# Shaping an antibody interface on rice GSTU1

The surface covered by this antibody centred on a hydrophobic loop of phenylalanine, tryptophan and valine. A helix beginning with proline bordered it on one side, and an acidic stretch and lysine-bearing loops lay nearby. The target was the N-terminal domain of probable glutathione S-transferase GSTU1 from Oryza sativa subsp. indica. All structures and binding effects were predicted by computation, and none was measured.

Target sequence: KELVLLDFWVSPFGQRCRIAMAEKGLEFEYREEDLGNKSDLLLRSNPVHRKIPVLLHAGRPVSESLVILQYLDDAFPGTP

Starting antibody Fv: VH: QVQLQQSGPRLVRPSQTLSLTCAISGDSISTSGVLWSWIRQSPSRGLEWLGRTFYRGSWENYYAVSVKSRITVNPDTSRNQFTLQLNSVTPEDTALYYCARFRHDYLSPELSVYWGQGTLVTVSS VL: QSALTQPASVSGSPGQSITISCTGTSSVNIDDDFLSWYQQHPDKAPKVLLYDANKRPSGVSSRFSGSKSGNTASLTISGLQAEDQADYHCSSLVSLDRQVFGGGTKLTVL

Backbone model:
Amino acid sequence: KELVLLDFWVSPFGQRCRIAMAEKGLEFEYREEDLGNKSDLLLRSNPVHRKIPVLLHAGRPVSESLVILQYLDDAFPGTP
Amino acid sequence: QVQLQQSGPRLVRPSQTLSLTCAISGDSISTSGVLWSWIRQSPSRGLEWLGRTFYRGSWENYYAVSVKSRITVNPDTSRNQFTLQLNSVTPEDTALYYCARFRHDYLSPELSVYWGQGTLVTVSS
Amino acid sequence: QSALTQPASVSGSPGQSITISCTGTSSVNIDDDFLSWYQQHPDKAPKVLLYDANKRPSGVSSRFSGSKSGNTASLTISGLQAEDQADYHCSSLVSLDRQVFGGGTKLTVL
């Protein structure tokens, strides 16, 4: 899929991203992470902090929830 | 404010089913991002997470490996409550049982945990 | 046996600082995220002191602080007071099907 979110359901930072994507009507693939055994994709996509959430847009990673929110506003304008 | 009120028997015989109910006020059991959990406490094992239920488009349940073969946690949306069933109990299941509401608030990220009042369940013949 | 190891007891005098450790065993790697500390007074349910290793919820005194180094988390209580006498538990929410607690530490204020 064009949009993939690497996340953990209970994370407040992930929740912000999921809410923002839903408000913009964006379809995405959700991927749940096991924080005790983080996926190779997560570790490659956020090598500095190794944390969720991470948005993959056409395979290009964007990490940090507030950065992701700003990215979504820039890449998908039309809704606040 | 959010309150969790527990009910259920305090004495259960070995091999029977332990059943507890946690009634929720001040919140909906269907609130997104909330983990509705059962936790027990005993001198020998301390605090022990047993399982949880939560809503994510459909109801999902997750259980601790130690009890997975014997446990069921059920949401009841019509009564705004959730239940614990633990089958085939032994004296090792004697403990203080808590229900709990876990949520990290996404608006102001902070861990919020509300606990029921606790139910001491004794498993004895 | 707990997947998180804590000392069984610690003690200190009023005004001192004390530290309680919490170390992940071979089956648990502690991540800063979703590592929490709870205070439990006798006959009461546990109360959140810290979340995400070192963050305090509203209403929790700044005398409580946390840190993590490697697979060991630490809770530090400064300016020890009589009401700090309680049990302290660390916990890690590792995945949706796995939440672990330490065995607990009884703090005695002398």

Antibody residues are marked HC (heavy chain) or LC (light chain) and numbered sequentially along each chain; unmarked residues belong to the target. A script chose the mutations, and each mutant was built on and compared with the template, the best design up to that point.

## 1. HC P109G + LC D31G

HC Pro109 rested against Pro12, Phe13 and Arg16, while LC Asp31 formed a salt bridge with Lys38. Replacing both with glycine left predicted affinity about the same, and the template stayed. Most of those contacts disappeared, but backbone hydrogen bonds from HC Leu107 to Arg16 and LC Val94 to Gly36 appeared and may have compensated.

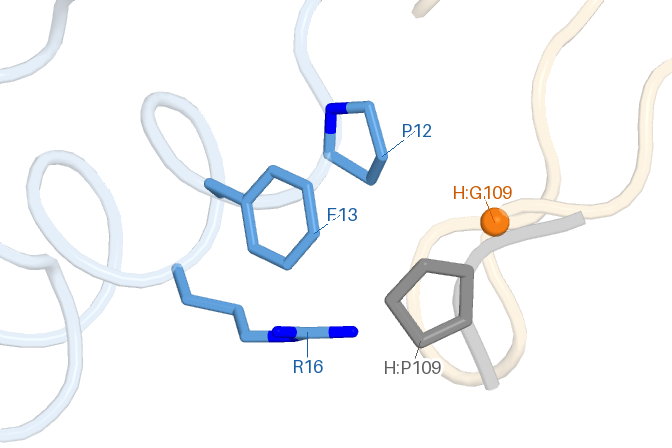
HC P109G beside Pro12, Phe13 and Arg16, with the old side chain gray, the new one orange and target residues blue. Each close-up shows one of several predicted models, with close polar atoms joined by dashes; only those that persist from model to model count as bonds in the text.

## 2. HC R56M + HC D105L

HC Arg56, in CDR-H2, lay against Trp9 and paired with Glu32; HC Asp105 only grazed Pro12. The mutant was predicted to impair binding severely. It could not be placed reliably on the target. Methionine cannot form a salt bridge, a plausible cause, although the two mutations were not separated.

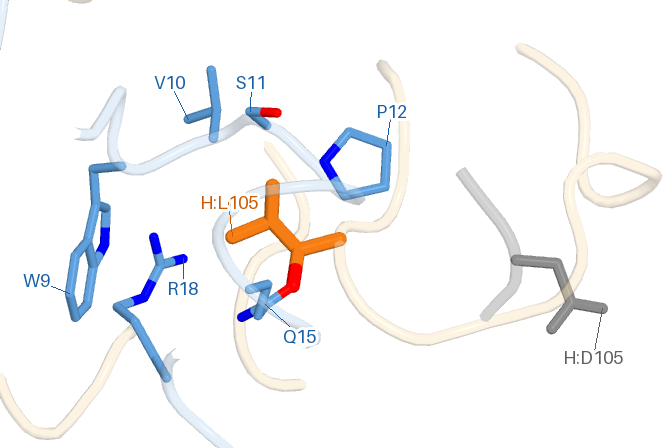
HC D105L, with the old binder laid onto the new pose, near Trp9, Val10, Pro12 and Gln15.

## 3. LC L93M + LC S95I

In CDR-L3, LC Leu93 contacted Phe8 and Val10, and LC Ser95 met Asp34. The mutant matched the template in silico and was not kept. Methionine made only faint contact with the hydrophobic loop, whereas isoleucine stayed on Asp34. A new hydrogen bond from LC Asn29 to the Gly36 backbone perhaps offset the looser packing.

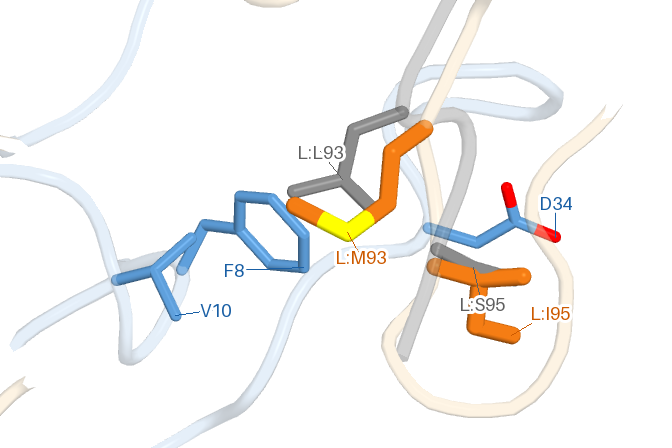
LC L93M + LC S95I with Phe8, Val10 and Asp34.

## 4. HC Y106L + LC D31G

HC Tyr106 lay along the helix at Pro12, Gln15, Arg16 and Ile19, and LC Asp31 paired with Lys38. Predicted affinity decreased, and the binding geometry became uncertain. Since LC D31G had been tolerated in mutant 1, the likelier cause was leucine covering less of the helix than an aromatic ring.

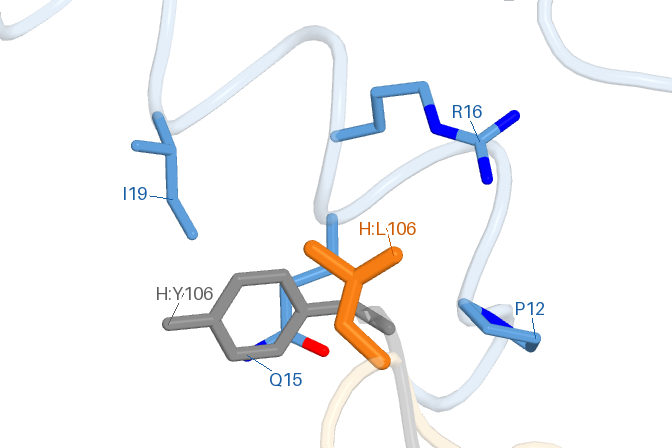
HC Y106L with Pro12, Gln15, Arg16 and Ile19.

## 5. HC R56H + LC V94H

HC Arg56 engaged Trp9 and Glu32, while LC Val94 shared a backbone hydrogen bond with target Leu35. The double histidine mutant underperformed in silico. LC His94 kept that bond and added contact with Gly36; HC His56 retained Trp9 but lost the salt bridge. A shorter, mostly neutral side chain probably suited Glu32 less well, though neighbouring CDR-L3 contacts were also lost.

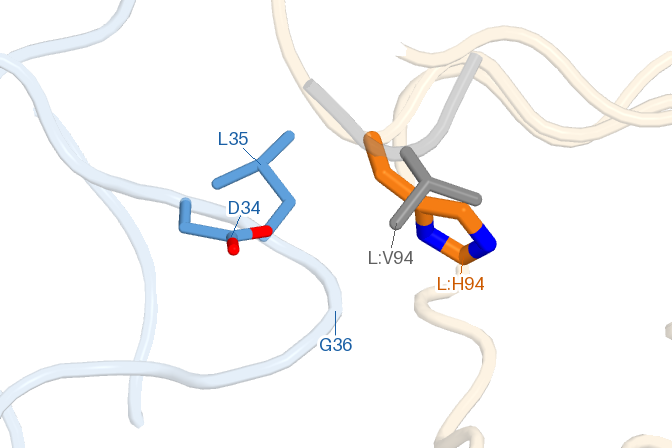
LC V94H beside target Asp34, Leu35 and Gly36.

## 6. HC G33Y + HC P109G

HC Gly33, in CDR-H1, scarcely reached Gln15, and HC Pro109 sat against the start of the helix. This pair was predicted to improve binding, and the mutant became the template. HC Tyr33 packed against Trp9 and Gln15, and the HC Leu107 backbone bonded to Arg16. Because HC P109G had brought no net gain in mutant 1, the ring spanning loop and helix was the likelier contributor.

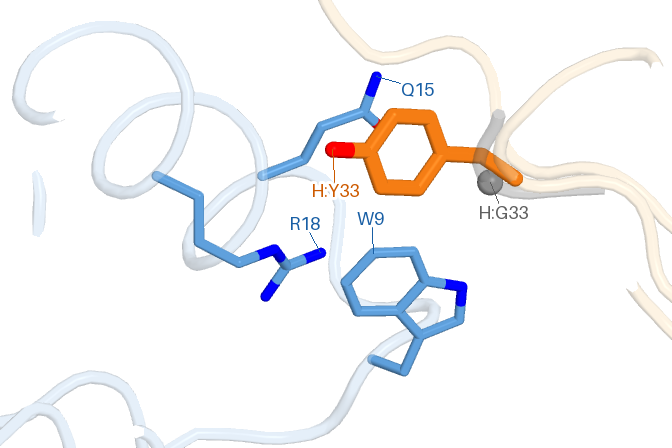
HC G33Y with Trp9, Gln15 and Arg18.

## 7. HC F54V + LC L96K

HC Phe54 touched Trp9, and LC Leu96 lay against Phe8 and Glu32. Predicted affinity decreased sharply, with no dependable model of the complex. Shrinking an aromatic side chain and placing a charge beside Phe8 could each have disturbed packing around the hydrophobic loop.

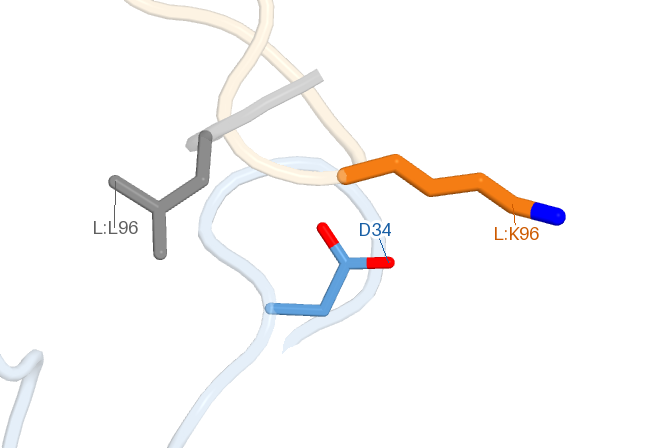
LC L96K near Asp34, with the old binder laid onto the new pose.

## 8. LC F34E + LC S95F

LC Phe34 covered target Phe8, Val10, Ser11 and Leu35, whereas LC Ser95 touched only Asp34. Little change in binding was predicted, so the template stood. LC Glu34 kept just the Phe8 contact, but LC Phe95 spread across Glu32, Glu33 and Asp34. Gaining one aromatic surface may have balanced losing another.

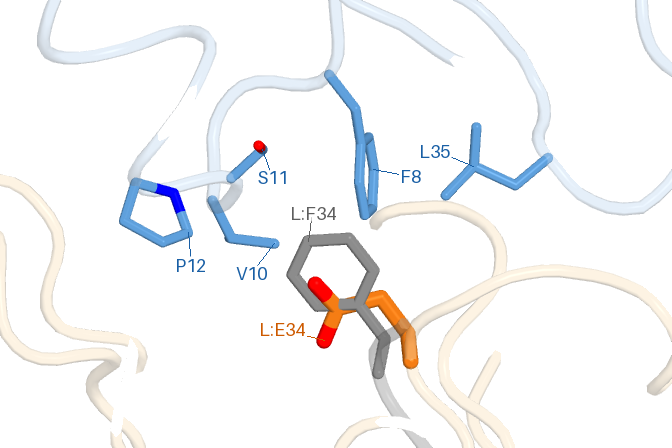
LC F34E with target Phe8, Val10, Ser11 and Leu35.

## 9. HC S32T + LC V94L

HC Ser32 had no stable target contact, and LC Val94 bonded to the backbone of target Leu35. The mutant outperformed the template by a wide margin in silico, and both mutations were carried forward. HC Thr32 merely brushed Trp9. LC Leu94 packed against Gly36 and formed backbone hydrogen bonds with both Leu35 and Gly36, while LC Asp32 gained a salt bridge to Lys51. Leucine may have seated the light chain more snugly against this loop.

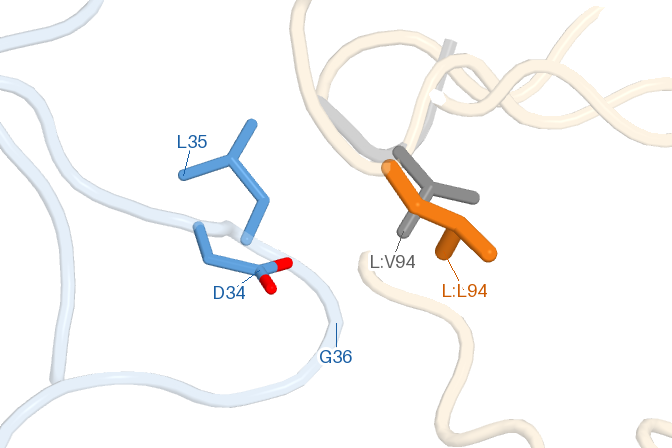
LC V94L beside target Asp34, Leu35 and Gly36.

## 10. HC H104F + HC D105G

In CDR-H3, HC His104 rested on Pro12, which HC Asp105 touched lightly. Predicted affinity hardly moved, and neither mutation was kept. HC Phe104 shifted to Val10 and HC Tyr33 gained a hydrogen bond to Arg18, but HC Leu35 lost Val10 and HC Phe54 lost Trp9. The gains and losses apparently cancelled.

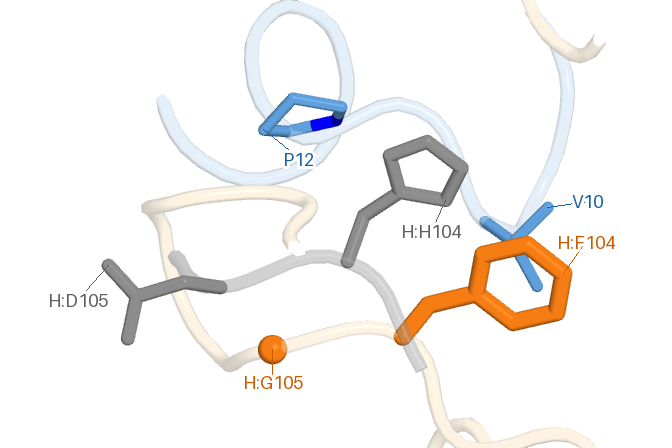
HC H104F + HC D105G with Val10 and Pro12.

## 11. LC S95Y + LC L96Y

LC Ser95 contacted Asp34, and LC Leu96 contacted Phe8. With two tyrosines, predicted affinity increased slightly, giving a new template. LC Tyr95 covered Phe8 and Glu32 through Asp34. LC Tyr96 packed against Phe8, Val10 and Glu32, hydrogen bonding to Glu32 and the Trp9 backbone, and LC Arg98 paired with Asp34. Tyrosine's ring and hydroxyl seemed suited to this partly greasy, partly acidic surface, though losses such as the salt bridge from LC Asp33 to Lys51 may have limited the gain.

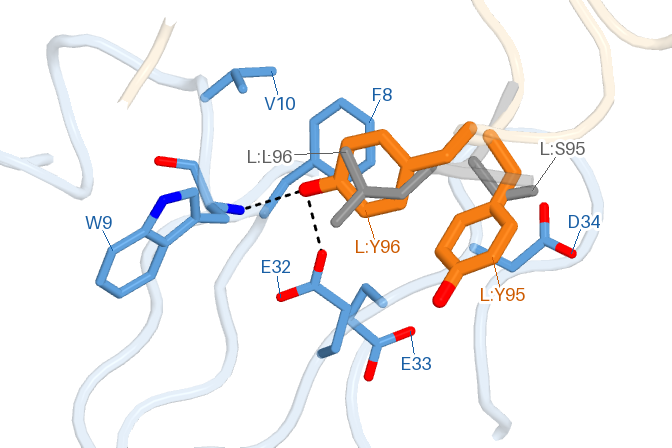
LC S95Y + LC L96Y with Phe8, Trp9, Val10 and Glu32 through Asp34.

## 12. HC R56K + LC Y95S

HC Arg56 held Trp9 and Glu32, and LC Tyr95 spanned Phe8 and the acidic stretch. These mutations were predicted to impair binding greatly. Lysine preserved both of arginine's interactions, but serine barely reached Phe8 and Asp34, and LC Arg98 lost its salt bridge. The contacts pointed to the missing tyrosine, without excluding a cost from lysine.

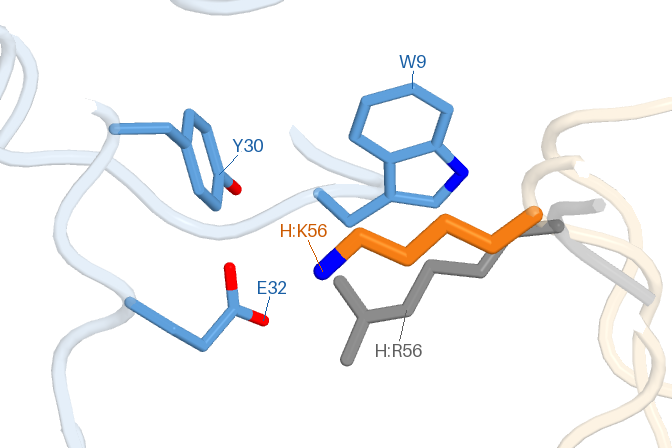
HC R56K with Trp9, Tyr30 and Glu32.

## 13. HC D105I + LC D31Q

HC Asp105 skimmed Pro12, and LC Asp31 paired with Lys38. The mutant performed about as well as the template in silico and did not replace it. Isoleucine remained peripheral, while glutamine hydrogen bonded to Lys38, suggesting that a charge was not essential there.

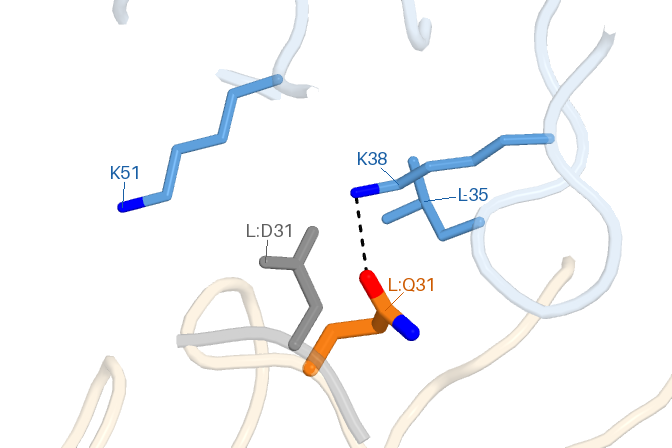
LC D31Q with target Leu35, Lys38 and Lys51.

## 14. HC Y33W + LC D52W

HC Tyr33 lay against Trp9 and Gln15; LC Asp52, in CDR-L2, hardly touched Phe13. Introducing two tryptophans decreased predicted affinity. Yet HC Trp33 kept the packing and bonded to the Trp9 backbone, and LC Trp52 reached Pro12 and Phe13. The contacts did not explain the decline.

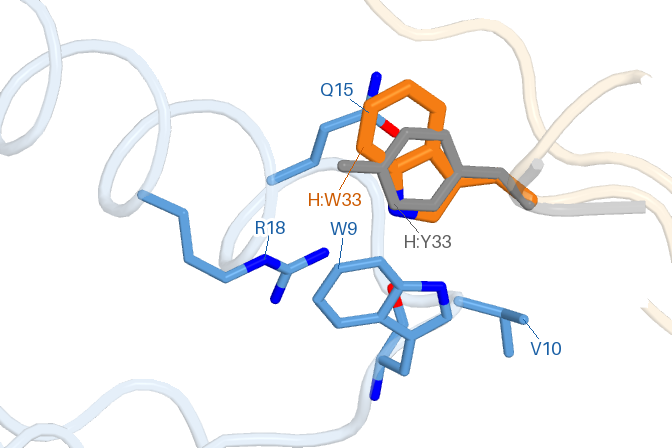
HC Y33W with Trp9, Val10, Gln15 and Arg18.

## 15. HC T32S + HC L111A

HC Thr32 brushed Trp9, and HC Leu111 made no lasting target contact. Predicted binding was essentially unchanged, and the template was retained. Neither new residue engaged the target. The tolerated return to serine suggested that LC V94L had supplied most of the gain in mutant 9.

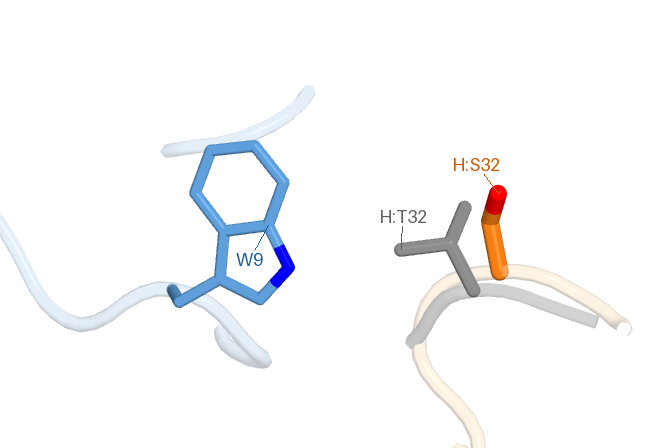
HC T32S beside Trp9.

## 16. HC Y33G + LC Y96L

HC Tyr33 contacted Trp9 and Gln15, while LC Tyr96 engaged the hydrophobic loop and Glu32. Restoring both starting residues was predicted to impair binding. Glycine made no stable contact, and leucine kept Phe8 and Glu32 without the hydrogen bonds. At least one tyrosine probably mattered, but their shares remained unresolved.

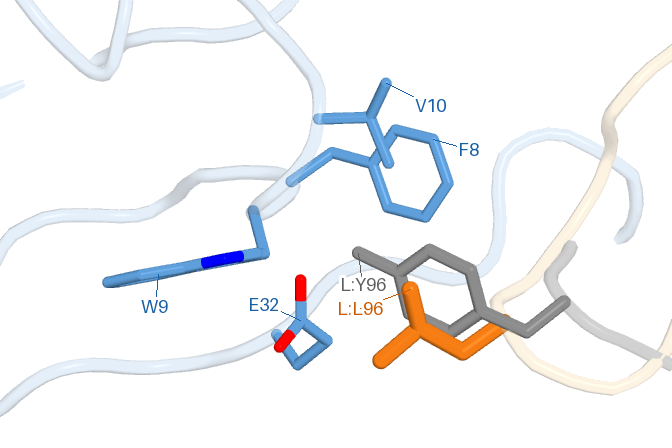
LC Y96L with Phe8, Trp9, Val10 and Glu32.

## 17. LC F34V + LC Y95I

LC Phe34 covered target Phe8, Val10, Ser11 and Leu35, and LC Tyr95 lay across Phe8 and the acidic stretch. In silico, the mutant underperformed badly. Valine lost Val10 and Ser11, isoleucine lost Glu33, and LC Leu94 lost its bond to Gly36. Unlike mutant 8, this one had no ring at either position, which may explain the difference.

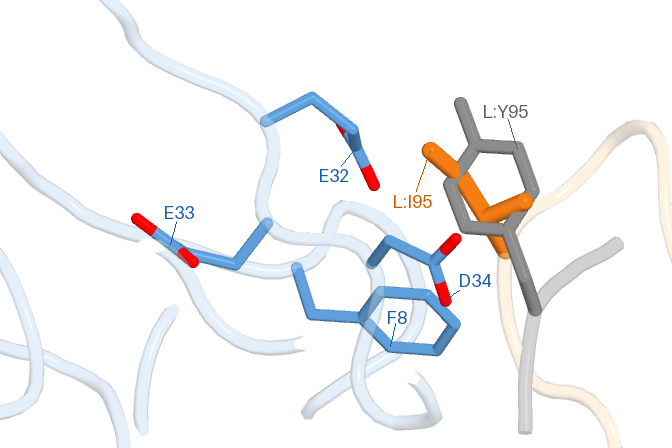
LC Y95I with Phe8, Glu32, Glu33 and Asp34.

## 18. HC H104F + HC Y106F

HC His104 touched Pro12, and HC Tyr106 lay along Gln15, Arg16 and Ile19. A decrease in predicted affinity followed. Both phenylalanines preserved these contacts, leaving no clear structural explanation. HC H104F had been tolerated in mutant 10, so the lost tyrosine hydroxyl was a tentative suspect.

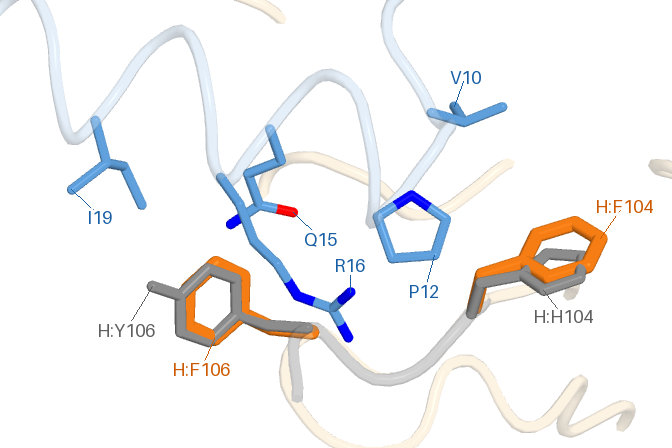
HC H104F + HC Y106F with Val10, Pro12, Gln15, Arg16 and Ile19.

## 19. HC H104W + LC D33H

HC His104 sat on Pro12, while LC Asp33 made glancing contact with Lys51 and Ile52. The pair had little predicted effect on binding and was not kept. Tryptophan covered Val10 and Pro12; histidine bonded to Ser11 and met Pro12 and Phe13. Packing lost elsewhere, at Arg16 and Lys51, may have offset these additions.

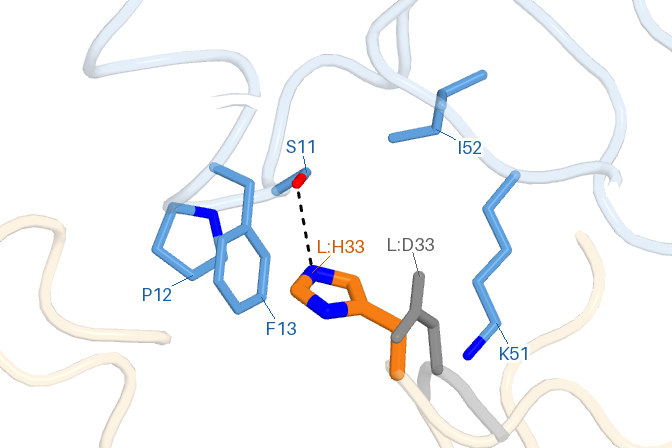
LC D33H with Ser11, Pro12, Phe13, Lys51 and Ile52.

## What the predictions favored

Mutant 11 was the best design overall. It carried HC S32T + HC G33Y + HC P109G + LC V94L + LC S95Y + LC L96Y, had a confidently modelled interface, and far outperformed the starting antibody in silico.

Its sequence: VH: QVQLQQSGPRLVRPSQTLSLTCAISGDSISTTYVLWSWIRQSPSRGLEWLGRTFYRGSWENYYAVSVKSRITVNPDTSRNQFTLQLNSVTPEDTALYYCARFRHDYLSGELSVYWGQGTLVTVSS VL: QSALTQPASVSGSPGQSITISCTGTSSVNIDDDFLSWYQQHPDKAPKVLLYDANKRPSGVSSRFSGSKSGNTASLTISGLQAEDQADYHCSSLLYYDRQVFGGGTKLTVL

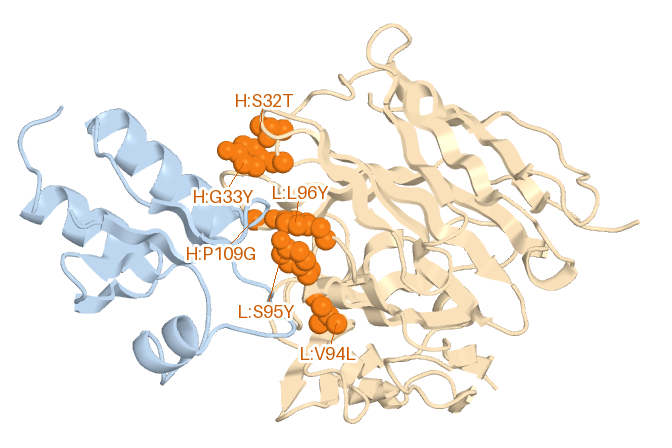
The whole final complex, with the target pale blue, the binder pale orange and side chains that differ from the start as orange spheres.

Because mutations came in pairs, preferences at single positions remained inferences. The predictions favored aromatic side chains around the Phe8, Trp9 and Val10 loop: HC Tyr33 against Trp9 and Gln15, LC Phe34 over Phe8 and Val10, and LC Tyr95 and LC Tyr96 where the loop met the acidic stretch. They also favored the long, positive HC Arg56 at Trp9 and Glu32, HC Tyr106 along the helix, and the hydrophobic LC Leu94 with its backbone paired to target Leu35 and Gly36.

HC positions 104 and 105 and LC position 31 accepted varied side chains in some pairings, without predicted benefit. The changes to avoid were replacing HC Arg56 or HC Tyr106, removing the rings at LC positions 34 and 95 together, and combining lysine at LC position 96 with valine at HC position 54. Extra bulk was no guarantee either: tryptophans added contacts without increasing predicted affinity.